The target is a bacterial AAA+ ATPase domain-containing protein.

Target sequence: MTDLTPTETKERLKSLGLFGLLACWEQLADKPWLREVLAIEERERHKRSLERRIKNSRVAAFKPMTDFDWSWPKKIDREAVDDLFAPGFLATGHNAVLVGPNGVGKTMILKNVAHQAVVRGHTVRFSTASDMLADLATQDSSAALARRLRRYTVPALLCIDEVGYLSYDSRYADLLFEVVTRRYDAQKPILLSTNKAFADWGQVFPHAACVVTLVDRLVHRAEVIEIEAESYRLKEAKELSATRSKQRRTKKH

Starting minibinder: MSLFDRAVDLLFELDDDFGDEIVRVVRSFFPDFPPDGDIDEFEDYLDENLEDVPAIYDFFMRLKS

All structures and binding effects here are computed rather than measured, so they may be mistaken.

Problem: What happens when D38→N swaps an acid for an amide in the loop before the binder's second helix?

Solution: The change is predicted to weaken binding greatly. D38 rests against target K55 and forms a salt bridge with target R58, whereas the N38 variant cannot be placed reliably on the target. Asparagine is nearly the same size as aspartate, which suggests that the negative charge matters here.

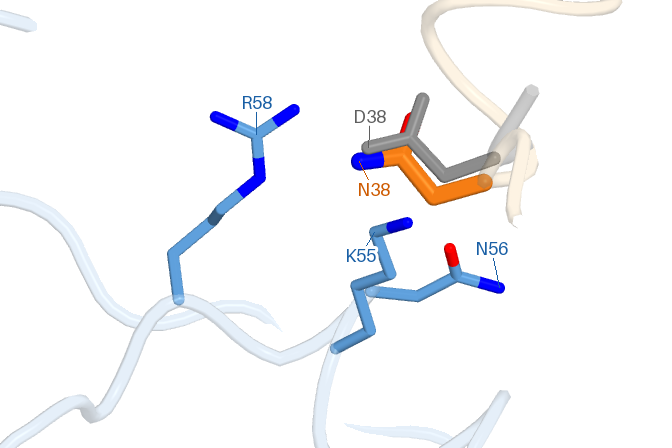
D38→N, with the old side chain in gray, the new one in orange and target K55, N56 and R58 in blue. Here and below, any dashes link polar atoms that lie close in one sampled model; the text counts only contacts that most of the models share.

Problem: How does a similar swap, E43→Q, fare in the binder's second helix?

Solution: It is strongly favored by the calculation, and this variant becomes the parent sequence. E43 forms a salt bridge with target R151, while Q43 lies against that arginine without the charge. Elsewhere, the backbone of binder G37 gains a hydrogen bond to target R52. Binder D40 and D44 already pair with R151, so another acid may simply crowd like charges together.

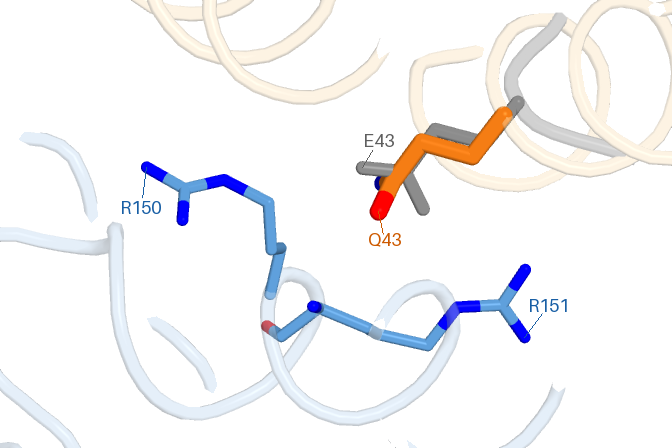
E43→Q beside target R150 and R151.

Problem: What does D20→Q do in the binder's first helix?

Solution: It is expected to reduce affinity sharply. D20 makes salt bridges with target R48 and R52, but glutamine only grazes R48. New contacts, including binder F18 against target R45, apparently cannot replace that attraction.

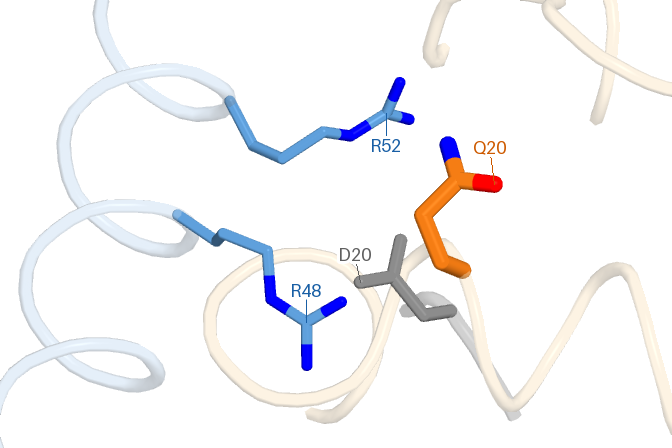
D20→Q with target R48 and R52.

Problem: What follows from shortening a nearby side chain with D16→A?

Solution: This change is predicted to strengthen binding and joins the parent sequence. The salt bridge to target R53 disappears, but alanine sits against target S49 and R53. Binder D15 and D17 also gain hydrogen bonds to target R52 and S49, respectively. A small, helix-friendly residue may let this stretch settle more snugly.

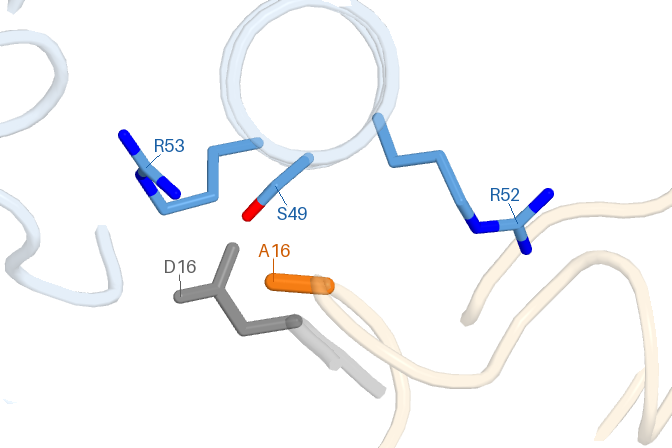
D16→A near target S49, R52 and R53.

Problem: How does the binder respond to F4→S and D9→N in its first helix, plus I39→M in its second?

Solution: The combination is predicted to be very damaging, and no dependable bound arrangement emerges. In the parent sequence, F4 leans on target R147, D9 pairs with target R150, and I39 meets target N56 through packing and a backbone hydrogen bond. Lost bulk, lost charge or altered shape could each be responsible.

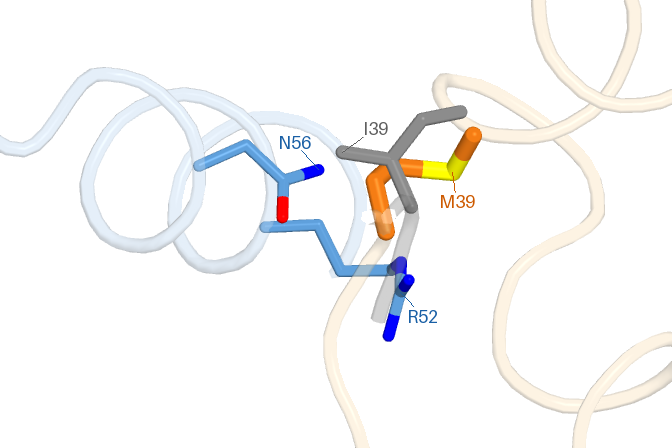
I39→M alongside target R52 and N56.

Problem: What if D40→W puts a large ring on the binder's second helix?

Solution: Predicted binding diminishes steeply. D40 forms salt bridges with target R58, R125 and R151. Tryptophan touches those same arginines and reaches target N56 and P155, but it cannot balance their positive charge. That balance seems to count for more here than covering extra surface.

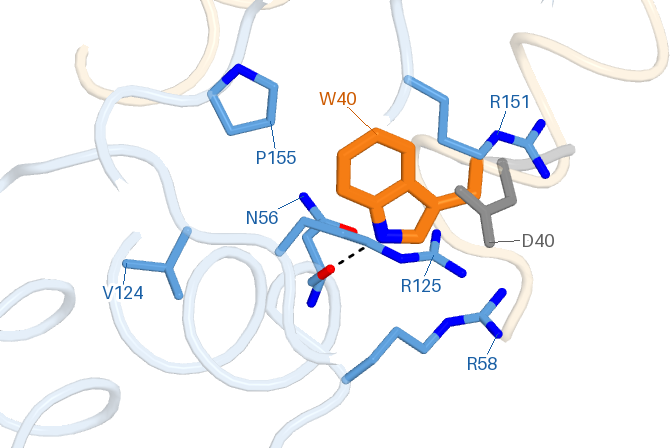
D40→W among target N56, R58, R125, R151 and P155.

Problem: What is the effect of adding a methyl group to the binder's loop with G37→A?

Solution: The calculation disfavors it. Both residues hydrogen-bond to target R52 through the backbone, so the local contacts do not explain the result. Further away, binder Q43 stops resting against target R151, which may contribute.

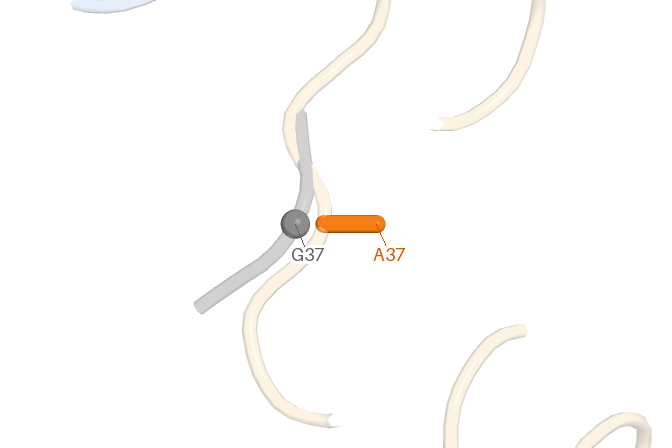
A close view of G37→A in the binder.

Problem: How do V8→Y in the binder's first helix, D38→Y in its loop and D44→E in its second helix perform together?

Solution: They are expected to reduce affinity severely, and the model finds no convincing way to dock the variant. Beforehand, V8 touches target R150, D38 pairs with target R58, and D44 pairs with target R148 and R151. Every replacement is larger and one removes a charge, but this round cannot separate their effects.

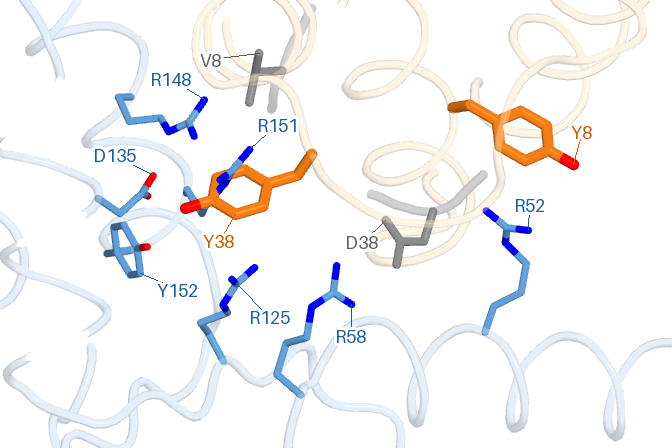
D38→Y and V8→Y, overlaid on the parent sequence's pose, with target residues including R52, R58, R148 and R151.

Problem: What does D38→Y do by itself?

Solution: It too is strongly disfavored by the calculation. A neutral ring replaces the acid that meets target K55 and R58, and again there is no reliable complex. This change could account for the previous round, though that does not show V8→Y or D44→E to be harmless.

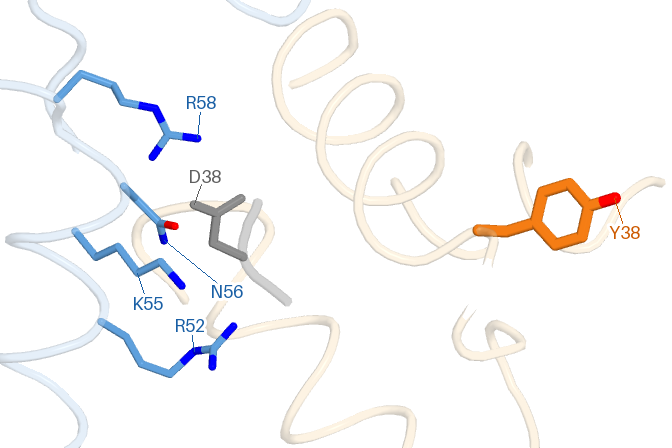
D38→Y, superimposed on the parent sequence's pose, near target R52, K55, N56 and R58.

Problem: And what about D38→E, a longer acid at the same position?

Solution: A large weakening of binding is predicted. Glutamate keeps the salt bridge to target R58 and adds one to target K55, while binder F12 loses touch with target T123. These contacts hardly explain so large a drop. Since asparagine and tyrosine also fare poorly, the loop probably needs both the charge and the short reach of aspartate.

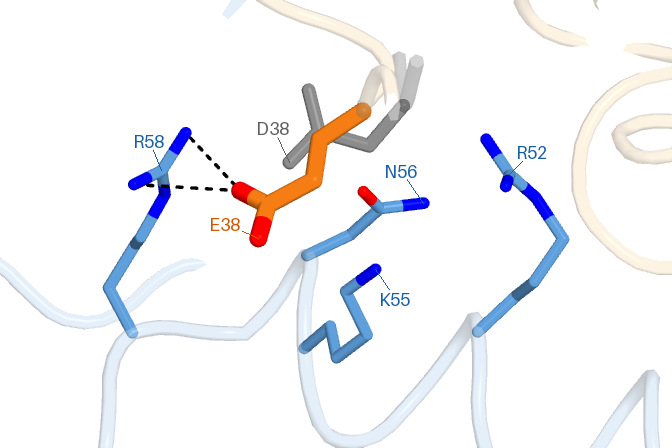
D38→E with target R52, K55, N56 and R58.

Problem: What comes of combining F4→L, F12→Y and A16→D along the binder's first helix?

Solution: The set is predicted to diminish binding. L4 still lies against target R147, and Y12 keeps target V154 while trading T123 and P155 for R150 and R151. Binder D5 and V8 shift from target R150 to R147, and D16 regains its salt bridge with target R53. Undoing the favorable alanine change is a plausible cause, though it is not isolated here.

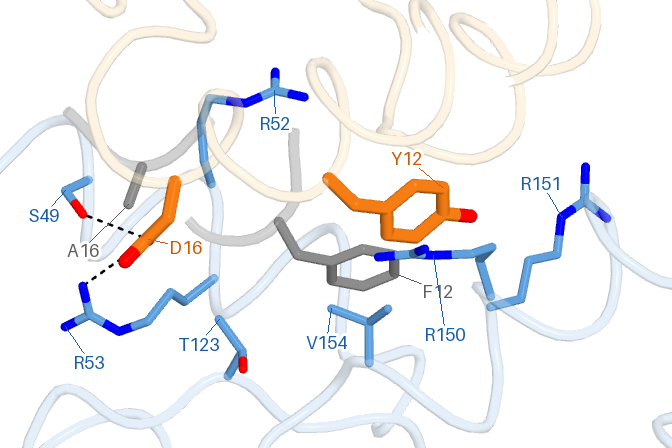
F12→Y and A16→D amid target S49, R53, T123, R150, R151 and V154.

Problem: Suppose F4→L comes with G37→A in the binder's loop and F42→L in its second helix?

Solution: This combination is expected to enhance affinity, and all three changes enter the parent sequence. L4 stays on target R147, A37 keeps the backbone hydrogen bond to target R52, and L42, like F42, only brushes R52. Binder D5 and V8 move to target R147, as they do in the previous round. The contacts offer no clear explanation, and no single change can take the credit. Since G37→A alone is disfavored, its cost may be offset or may depend on its companions.

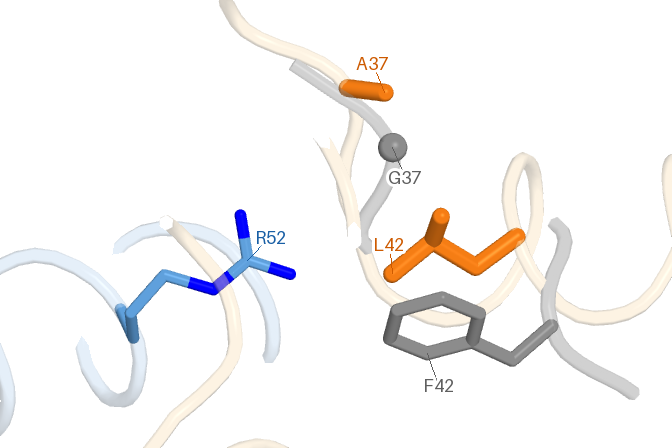
G37→A and F42→L around target R52.

Problem: How does S65→N, at the binder's C-terminus, compare?

Solution: It is predicted to be tolerated, with essentially no difference, and the parent sequence keeps serine. The S65 backbone hydrogen-bonds to target K14, whereas N65 has no lasting partner. A bond at a potentially mobile chain end probably contributes little.

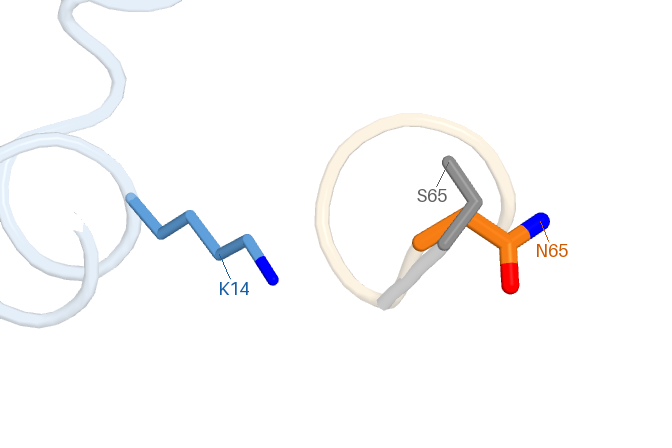
S65→N next to target K14.

Problem: What happens with D9→R and F12→Y in the binder's first helix and I39→R in its second?

Solution: The calculation disfavors this variant heavily and cannot settle on how it binds. In the parent sequence, D9 pairs with target R150, F12 lies across target R150, R151 and V154, and I39 rests on target N56. The new arginines plausibly repel this positive surface, although neither is tested alone.

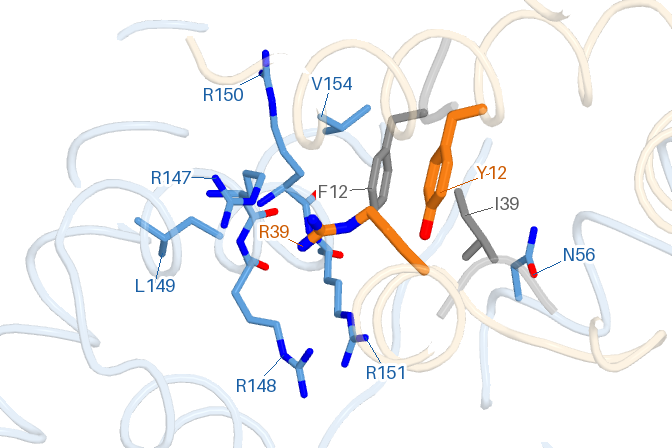
F12→Y and I39→R, placed on the parent sequence's pose, with target residues including N56, R150, R151 and V154.

Problem: Where do F12→Y, D17→Q and V25→F, all in the first helix, leave the binder?

Solution: Expected affinity is about unchanged, so the parent sequence stands. Y12 covers the same target residues as F12. Q17 retains the backbone hydrogen bond to target R45 and adds a bond to the backbone of target S15, while binder position 25 makes no persistent contact either way. Tyrosine at position 12 thus looks acceptable, at least in this company.

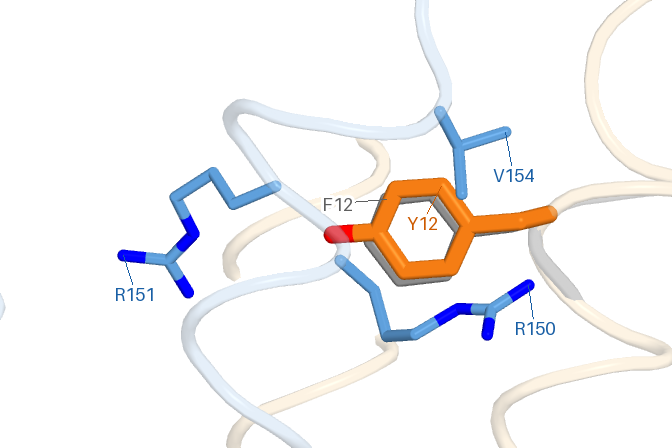
F12→Y against target R150, R151 and V154.

Problem: What results from G19→Q in the binder's first helix, A37→Q in its loop and D40→W in its second helix?

Solution: Together they are predicted to be highly damaging. Q19 gains packing against target R52 and a hydrogen bond to target N56, but binder D15 loses its links to both. Q37 preserves the backbone bond to R52. W40 again gives up the salt bridges to target R58, R125 and R151, a likely cause given its effect alone.

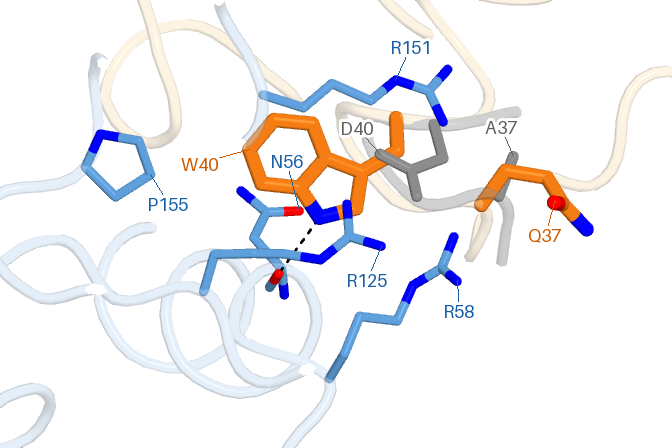
D40→W and A37→Q with target N56, R58, R125, R151 and P155.

The best design of the series carries F4→L, D16→A, G37→A, F42→L and E43→Q. Its interface is modelled with confidence, and it is predicted to bind far more strongly than the starting design.

Final sequence: MSLLDRAVDLLFELDADFGDEIVRVVRSFFPDFPPDADIDELQDYLDENLEDVPAIYDFFMRLKS

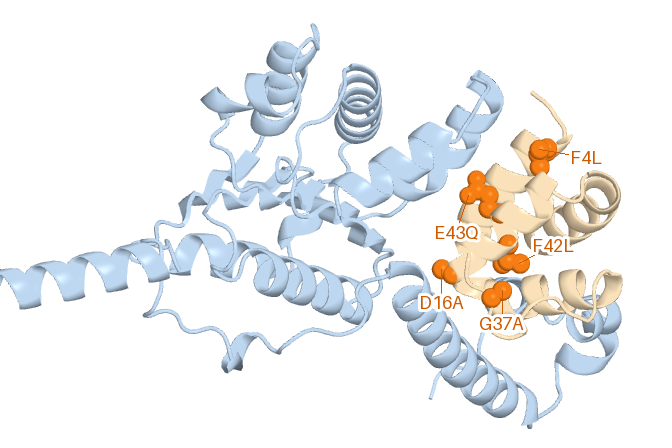
The whole final complex, with the target in pale blue, the binder in pale orange and side chains that differ from the start as orange spheres.

Against this arginine-rich surface, the predictions favor precisely placed acids. The clearest are binder D38, facing target R58, and binder D40, facing target R58, R125 and R151. Binder D20 is also worth keeping, although its salt bridges do not persist in the final model. Acids are not preferred everywhere: the calculation favors a small alanine at binder position 16, beside target S49 and R53, and a neutral glutamine at position 43, beside target R151.

Around these positions, the modelled binder lays nonpolar L4 and V8 on target R147, an aromatic ring at position 12 on target R150, R151 and V154, and I39 on target N56. Binder acids such as D9, D15, D44 and D47 add salt bridges, though none of these supporting positions is tested alone. The predictions argue against neutralizing D20 or D38, lengthening D38, trading the charge of D40 for bulk and, more tentatively, adding arginines to the binding face.